A single arginine, projecting from a helix beside several β-strands, is the only basic residue in the site considered here. The target is a PqqD family protein from Streptomyces, possibly one domain of it, and the binder is a 118-residue nanobody. All structures and effects on binding are computed predictions rather than measurements.

Target sequence: MRRAFRKRRRKGTRDDVNIVIEAGVTAGIAEDGALTLLSPQGAPHFYAPEASAMWIALRQHGGDVRAAAAVLGSAWNADVSAVHRLLHGQVADWQRAGLVKASPEPAHAS

Starting nanobody: QVQLQESGGGLVQAGGSLRLSCAASGTTYRIDASGWYRQAPGKEREFVATINWGGRTNYADSVKGRFTISRDNAKNTVYLQMNSLKPEDTAVYYCAVFVDDPINTQYWGQGTQVTVSS

The predicted pose of the binder on its target:
């Protein structure tokens, strides 16, 4: 009888970090698709419609950048690696603006 | 659908004051923030002021010290008190409302004209 095999996941990679919206951030997507993010202090940040799609995809996937990139790649009929790089760049911009942060390595079950 | 009713615009002499109002109705979702934007002829729409759910405000540099945004959460109404008006403030003023619905919809008002004569 074969012993149950648990495949060891690559441990500790930073590409598994979830993105969390900073408390007090407000998002608004207008009819034309433009995204506005208000910082916790109320400062506005304006983004093109592609950023709205990225924001929605991240929200729908609990901040999982890899999962969001896969969905966007399918929706845009685009290379997932290229979309992942775009999404990473957008997330970095949002982090610099104080709008999102990387969660500590998440407890996957909690 | 959310409906926005703007009022309070008009013609005023430089140095004068106006108070804009924007009442929101038609949603059970929380209004996370409200704001005012303006568009002068031949220019792009620009940010004027915002107020979030917690009451924090932010202003464009061009209006700081002259304009005050406030709100009445019981009435779902946001106000813009505009003092020391200048001809450069002449524009159509638009209310923006940020709704905490599943897609974070932002709504625009129809606009109200503010004209500041010299």
């Amino acid at each position: 009888m074969r012993r149950a095999f648990r495949k060891r996941r690559r441990k500790g990679t930073r590409d598994d970090v979830n993105i969390v919206i900073e408390a007090g951030v407000t998002a608004g997507i207008a009819e034309d698709g433009a995204l506005t993010l208000l910082s916790p202090q109320g400062a506005p940040h304006f983004y093109a419609p592609e950023a709205s799609a990225m924001w929605i995809a991240l929200r729908q996937h609990g901040g999982d950048v890899r999962a969001a990139a896969a969905v966007l790649g399918s929706a845009w009929n685009a290379d997932v690696s290229a979309v992942h790089r775009l999404l990473h760049g957008q997330v970095a911009d949002w982090q610099r603006a104080g709008l999102v942060k990387a969660s500590p390595e998440p407890a996957h079950a909690s | 659908q959310v409906q926005l009713q703007e009022s309070g615009g008009g013609l005023v002499q430089a140095g004068g004051s106006l108070r804009l109002s924007c009442a929101a109705s038609g949603t059970t979702y929380r209004i996370d923030a409200s704001g005012w934007y303006r568009q002068a002829p031949g220019k792009e729409r620009e940010f004027v002021a915002t107020i979030n759910w917690g009451g924090r405000t932010n202003y464009a540099d061009s209006v700081k010290g002259r304009f005050t945004i406030s709100r009445d959460n019981a009435k779902n109404t946001v106000y813009l008190q505009m003092n020391s008006l200048k001809p450069e403030d002449t524009a159509v003023y638009y209310c923006a409302v940020f709704v905490d619905d599943p897609i974070n919809t932002q709504y625009w008002g129809q606009g109200t004209q503010v004209t500041v004569s010299s």

Numbering is sequential along each chain, with no antibody scheme applied. In the starting design, the first lead, CDR3 runs along a target strand. Binder Asn104 and Gln106 form backbone hydrogen bonds with target Ile29, Asn104 also bonds to the arginine, Arg59, and Phe98 lies across target Thr26, Gly28, Thr36 and Leu38. CDR2 meets the target around Gly42, while framework residues Tyr37 and Phe47 rest on target Phe46 and Pro44, respectively.

## Trial 1: Positions 33, 58 and 102

The binder with Ala33Ser/Asn58Ser/Pro102Lys is predicted to be a far weaker hit than the current lead, with no reliable binding pose. Asn58 in CDR2 lies against target Gly42 and Ala43, and serine offers less surface there. Ala33 only grazes the target, and lysine at 102 would bring positive charge near target Arg59. Any of these could contribute.

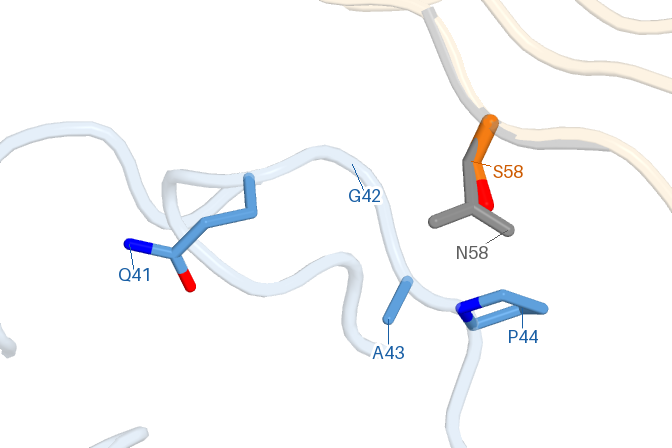
Asn58Ser, laid onto the lead's pose near target Gly42 and Ala43, with the old side chain gray, the new one orange and target residues blue. Each close-up shows one of several predicted models, with close polar atoms joined by dashes; the description keeps to bonds found in a majority of the models.

## Trial 2: Positions 50 and 98

The Thr50Pro/Phe98Leu variant loses much of its predicted affinity and cannot be placed with confidence. Thr50 touches target Leu38 and hydrogen-bonds to the backbone of Gly42, a bond that proline cannot donate. Leucine at 98 also gives up the flat ring that covers the target strands.

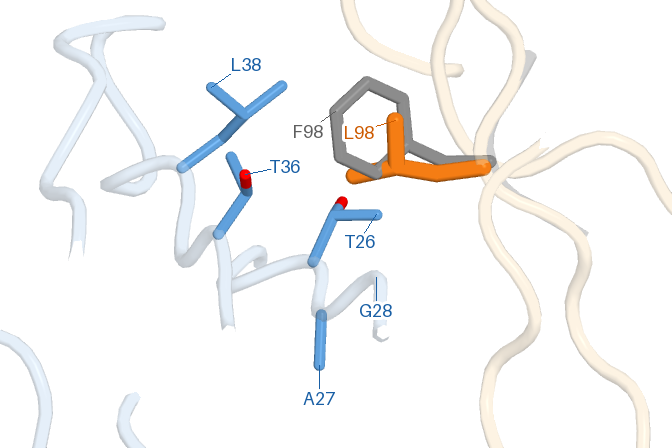
Phe98Leu beside target Thr26, Gly28, Thr36 and Leu38.

## Trial 3: Positions 98, 101 and 104

The modelled outcome of Phe98Thr/Asp101Phe/Asn104Phe for target engagement is a large loss, and no dependable pose emerges. Threonine is probably too short to replace the ring at 98, and phenylalanine cannot reproduce the hydrogen bond from Asn104 to target Arg59. Asp101 has no steady contact to lose.

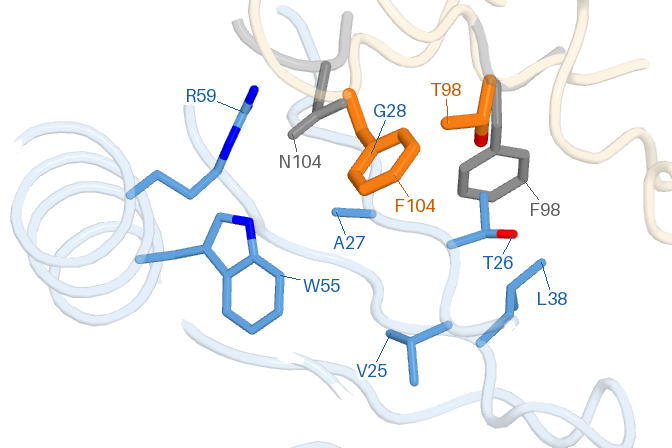
Asn104Phe and Phe98Thr, laid onto the lead's pose near target Thr26, Leu38 and Arg59.

## Trial 4: Positions 58, 98 and 105

Asn58Tyr/Phe98Trp/Thr105Tyr gives a much weaker predicted hit, without a settled pose. Larger aromatics arrive at once opposite target Gly42 and Ala43, over the strands, and beside Ile29, which Thr105 only brushes. One poor fit could mask a useful substitution.

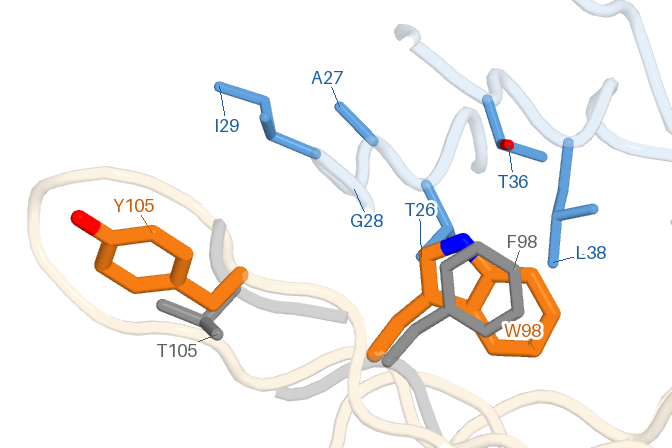
Phe98Trp and Thr105Tyr near target Gly28, Ile29, Thr36 and Leu38.

## Trial 5: Positions 32 and 33

The Asp32Tyr/Ala33Tyr variant suffers a steep fall in predicted affinity and has no credible pose. Both original CDR1 residues skim target Thr26, and Ala33 also approaches Leu38. So slight a contact need not mean spare room, and the tyrosines may crowd this edge.

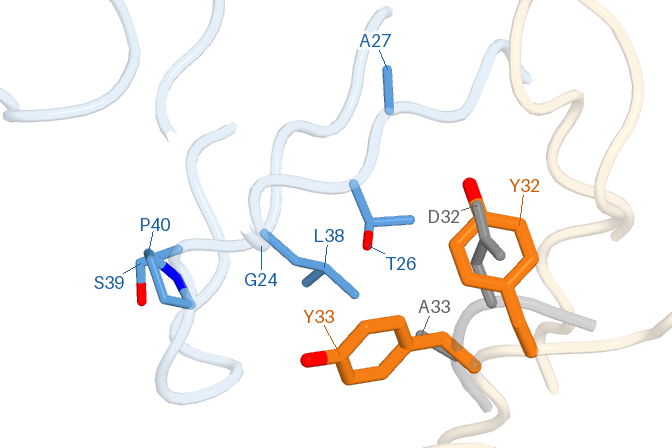
Ala33Tyr and Asp32Tyr beside target Thr26 and Leu38.

## Trial 6: Positions 58 and 104

For Asn58Lys/Asn104Asp, the computed outcome is an improvement in engagement. Lys58 lies against target Gly42 and Ala43, as asparagine did. Asp104 keeps the contact with target Ala27 and the backbone bond to Ile29, while the hydrogen bond to Arg59 becomes a salt bridge. Charge pairing is the likelier explanation, although neither substitution is tested alone. Both enter the current lead.

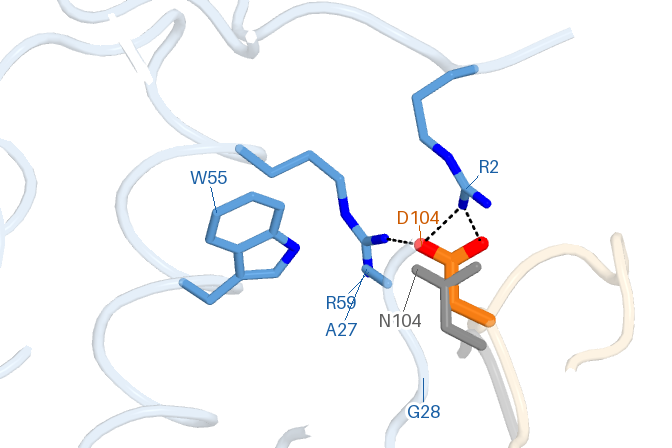
Asn104Asp near target Ala27, Trp55 and Arg59.

## Trial 7: Positions 33, 56 and 102

The binder with Ala33Ile/Arg56His/Pro102Arg is expected to be a far weaker hit, and its placement is uncertain. Arg56 in CDR2 lies against target Gln41 and bonds to the Pro40 backbone, which histidine may not reach. Added bulk at 33 or positive charge near target Arg59 could also be responsible.

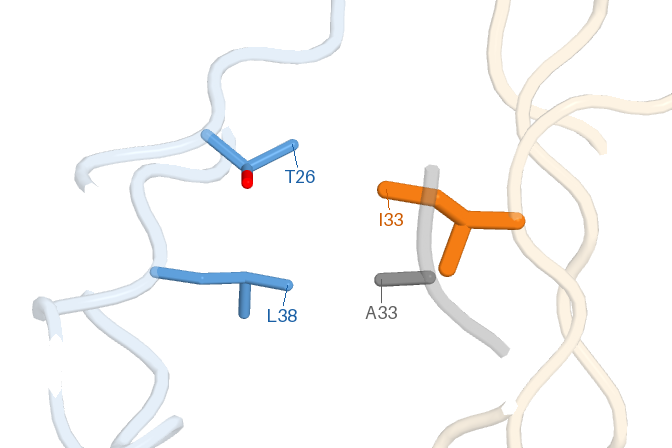
Ala33Ile beside target Thr26 and Leu38.

## Trial 8: Positions 30, 104 and 106

The Arg30Tyr/Asp104Tyr/Gln106Leu variant loses predicted affinity heavily, leaving no trustworthy pose. Arg30 scarcely meets target Met1, and the bond from Gln106 to target Ile29 uses backbone atoms that leucine shares. Tyrosine at 104, however, cannot form the salt bridge with Arg59, making it the leading suspect.

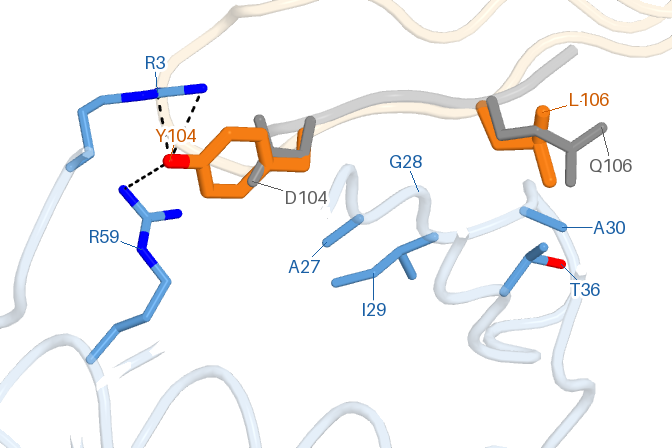
Asp104Tyr and Gln106Leu near target Gly28, Ile29, Ala30 and Arg59.

## Trial 9: Positions 104, 105 and 106

The predicted effect of Asp104Leu/Thr105Asn/Gln106Asn on engagement is a large loss, with no convincing pose. The charge facing target Arg59 again disappears, and the whole stretch running beside target Ile29 changes, so the cause cannot be narrowed to one residue.

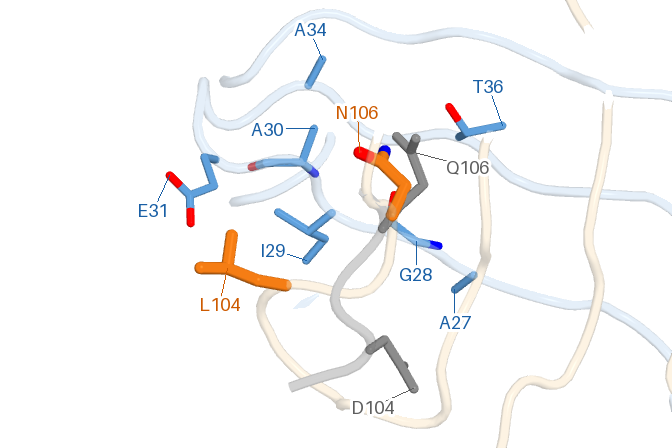
Gln106Asn and Asp104Leu, laid onto the lead's pose along target Ala27 to Ala30.

## Trial 10: Position 98

With Phe98Trp alone, the binder is a far weaker predicted hit and finds no reliable pose. The phenyl ring sits over target Gly28, among Thr26, Thr36 and Leu38. Glycine leaves room for a flat ring, but the larger indole apparently fits poorly. This substitution could by itself account for trial 4.

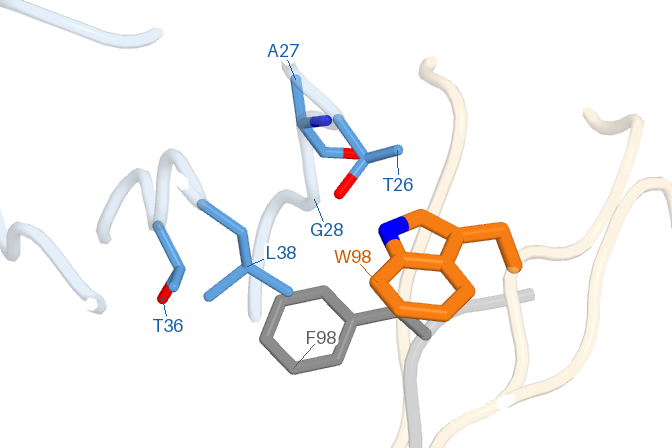
Phe98Trp over target Thr26, Gly28, Thr36 and Leu38.

## Trial 11: Position 58

The Lys58Tyr variant gains predicted affinity. Tyrosine keeps the contacts with target Gly42 and Ala43 and extends to Gln41, while binder Thr50 regains its packing against target Leu38. A broad ring probably covers this exposed stretch of backbone better than a flexible lysine. Tyr58, also present in the poorly scoring trial 4, joins the current lead.

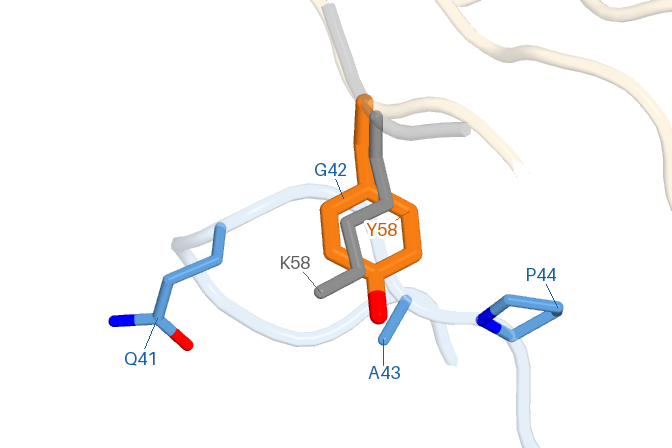
Lys58Tyr against target Gln41, Gly42, Ala43 and Pro44.

## Trial 12: Positions 53, 100 and 106

The modelled outcome of Trp53Tyr/Asp100Gly/Gln106Leu is improved engagement. Positions 53 and 100 make no steady target contact before or after. Leu106 retains the backbone bond to target Ile29 and broadens the packing from Gly28 to include Ile29 and Ala30, though binder Pro102 loses a backbone bond to target Arg59.

A nonpolar side chain plausibly suits this nonpolar strand, but the other substitutions could help by altering the loops. All three are carried forward, and Tyr58 in this lead also reaches target Pro44.

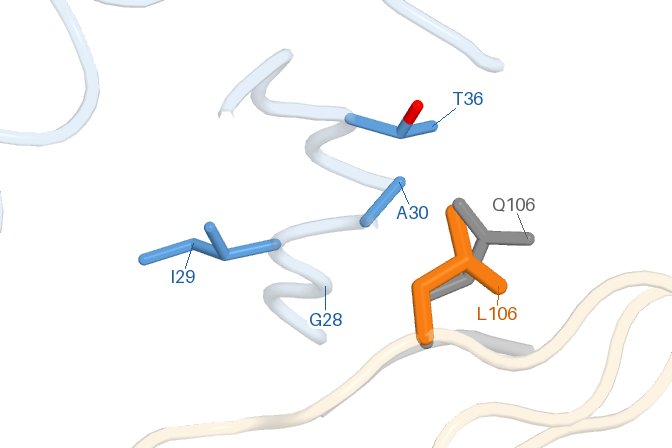
Gln106Leu against target Gly28, Ile29, Ala30 and Thr36.

## Trial 13: Positions 58 and 106

The binder with Tyr58Arg/Leu106Phe is computed to be a much weaker hit, with its pose unresolved. Arginine removes the ring spanning target Gln41 to Pro44, and phenylalanine may be too bulky where leucine meets Gly28 to Ala30. The two effects cannot be separated.

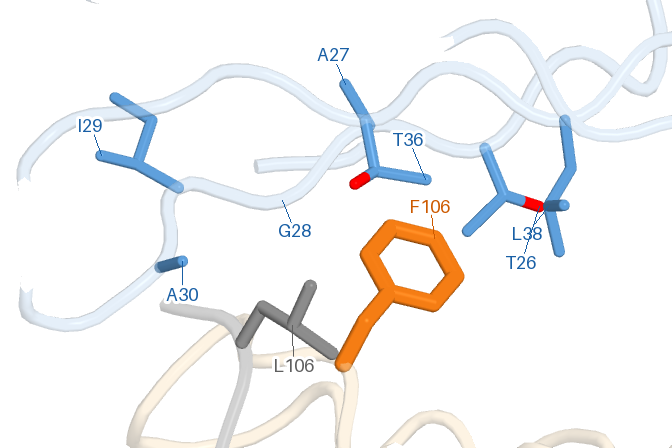
Leu106Phe near target Gly28, Ile29, Ala30 and Thr36.

## Trial 14: Positions 58, 98 and 104

The Tyr58Asn/Phe98Trp/Asp104Gly variant loses much of its predicted affinity. A pose survives and shows a thinner interface. Asn58 touches only target Gly42, Trp98 loses Ala27 and Gly28, and Gly104 keeps the backbone bond to Ile29 but neither the Ala27 contact nor the salt bridge.

Binder Thr50 and Leu106 also lose packing against target Leu38 and Ile29, respectively. A new backbone bond from binder Ile103 to Arg59 evidently does not compensate.

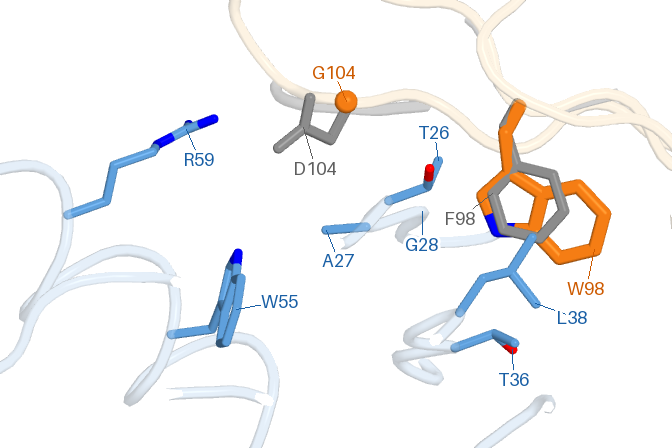
Phe98Trp and Asp104Gly near target Ala27, Gly28, Leu38 and Arg59.

## Trial 15: Position 98

The predicted outcome of Phe98Pro is a large loss of engagement, and no firm pose remains. Proline removes the ring covering target Thr26 to Gly28, Thr36 and Leu38. It also constrains the backbone at the base of CDR3, so both packing and loop shape may suffer.

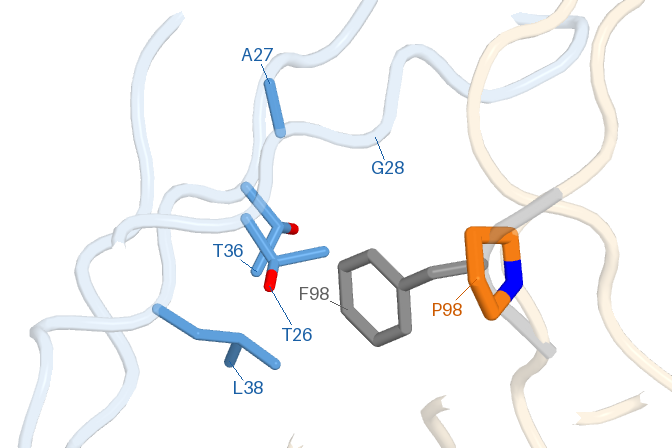
Phe98Pro, laid onto the lead's pose near target Thr26, Gly28, Thr36 and Leu38.

## Trial 16: Position 58

Tyr58Asp makes the binder a far weaker predicted hit, one that cannot be confidently placed. Aspartate is too short to cover target Gln41 to Pro44 as tyrosine does. That stretch also offers no positive partner, so the charge probably gains little in return for shedding water.

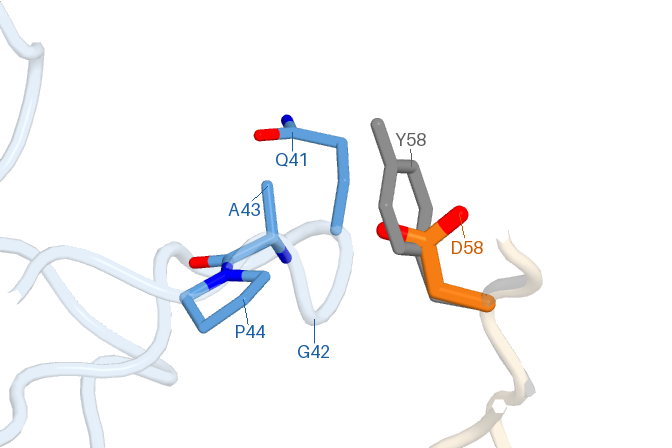
Tyr58Asp, laid onto the lead's pose beside target Gln41 to Pro44.

## Trial 17: Positions 58, 98 and 106

The Tyr58Ser/Phe98Tyr/Leu106His variant drops sharply in predicted affinity. Ser58 bonds to the target Gln41 backbone but packs only against Gly42, and Tyr98 loses target Ala27 and Gly28. His106 keeps its backbone bond and adds a hydrogen bond to target Thr36, while giving up packing against Ile29 and Ala30.

Binder Ala33 gains contact with target Thr26, and Asp104 bonds to target Trp55. Together, the new contacts seem a poor exchange for the lost packing.

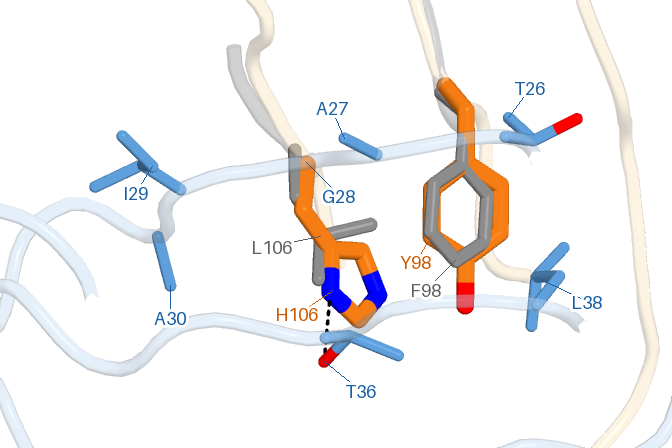
Phe98Tyr and Leu106His near target Ala27 to Ala30, Thr36 and Leu38.

## Trial 18: Position 105

The computed outcome of Thr105Ser for engagement is essentially no change. Threonine only brushes target Ile29, and serine just as lightly touches Gly28 and Ile29, so the missing methyl group appears to matter little. Binder Tyr37 picks up contact with target Pro44, but the current lead retains Thr105.

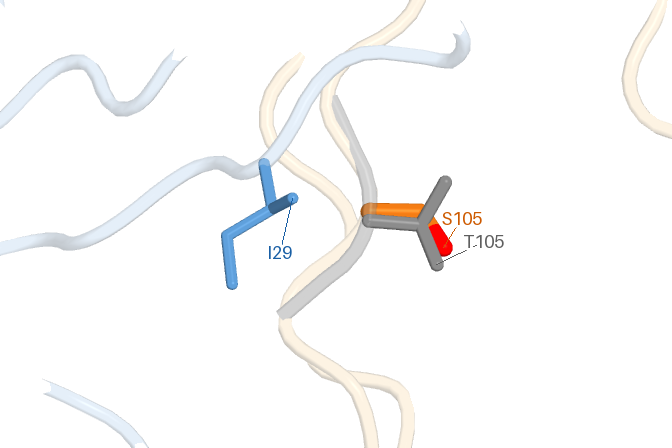
Thr105Ser beside target Ile29.

## What the target favors

The best design comes from trial 12 and carries Trp53Tyr/Asn58Tyr/Asp100Gly/Asn104Asp/Gln106Leu relative to the start. It is predicted to bind far better than the starting nanobody, with a confidently modelled interface.

Final nanobody: QVQLQESGGGLVQAGGSLRLSCAASGTTYRIDASGWYRQAPGKEREFVATINYGGRTYYADSVKGRFTISRDNAKNTVYLQMNSLKPEDTAVYYCAVFVGDPIDTLYWGQGTQVTVSS

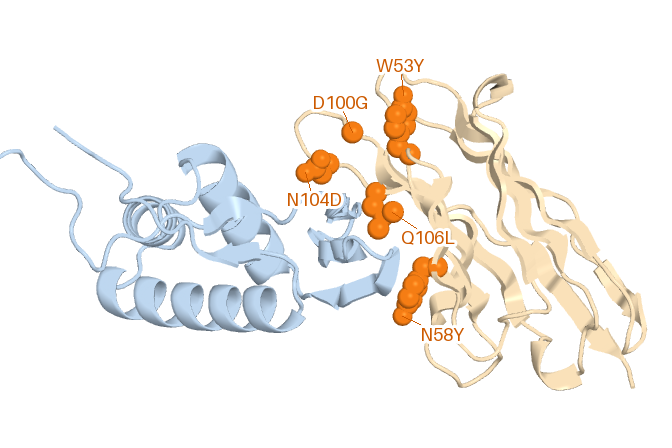
The final complex, with the target pale blue, the binder pale orange and side chains that differ from the start as orange spheres.

The predictions favor close packing over the target's small residues, with a charge pair alongside. Binder position 98 suits phenylalanine over target Gly28 and its neighbors, and position 58 suits tyrosine along target Gln41 to Pro44. Both preferences are supported by single substitutions. Aspartate at 104, facing target Arg59, and leucine at 106, against Gly28 to Ala30, are favored on the evidence of combined substitutions. Both also pair through their backbones with target Ile29.

Binder Tyr37, Phe47, Thr50 and Arg56 complete the interface, and position 105 tolerates serine. The predictions argue most directly against tryptophan or proline at 98 and aspartate at 58. With less certainty, they also discourage bulk at 33, positive charge at 102, removing the carboxylate at 104, and trading packing for scattered hydrogen bonds.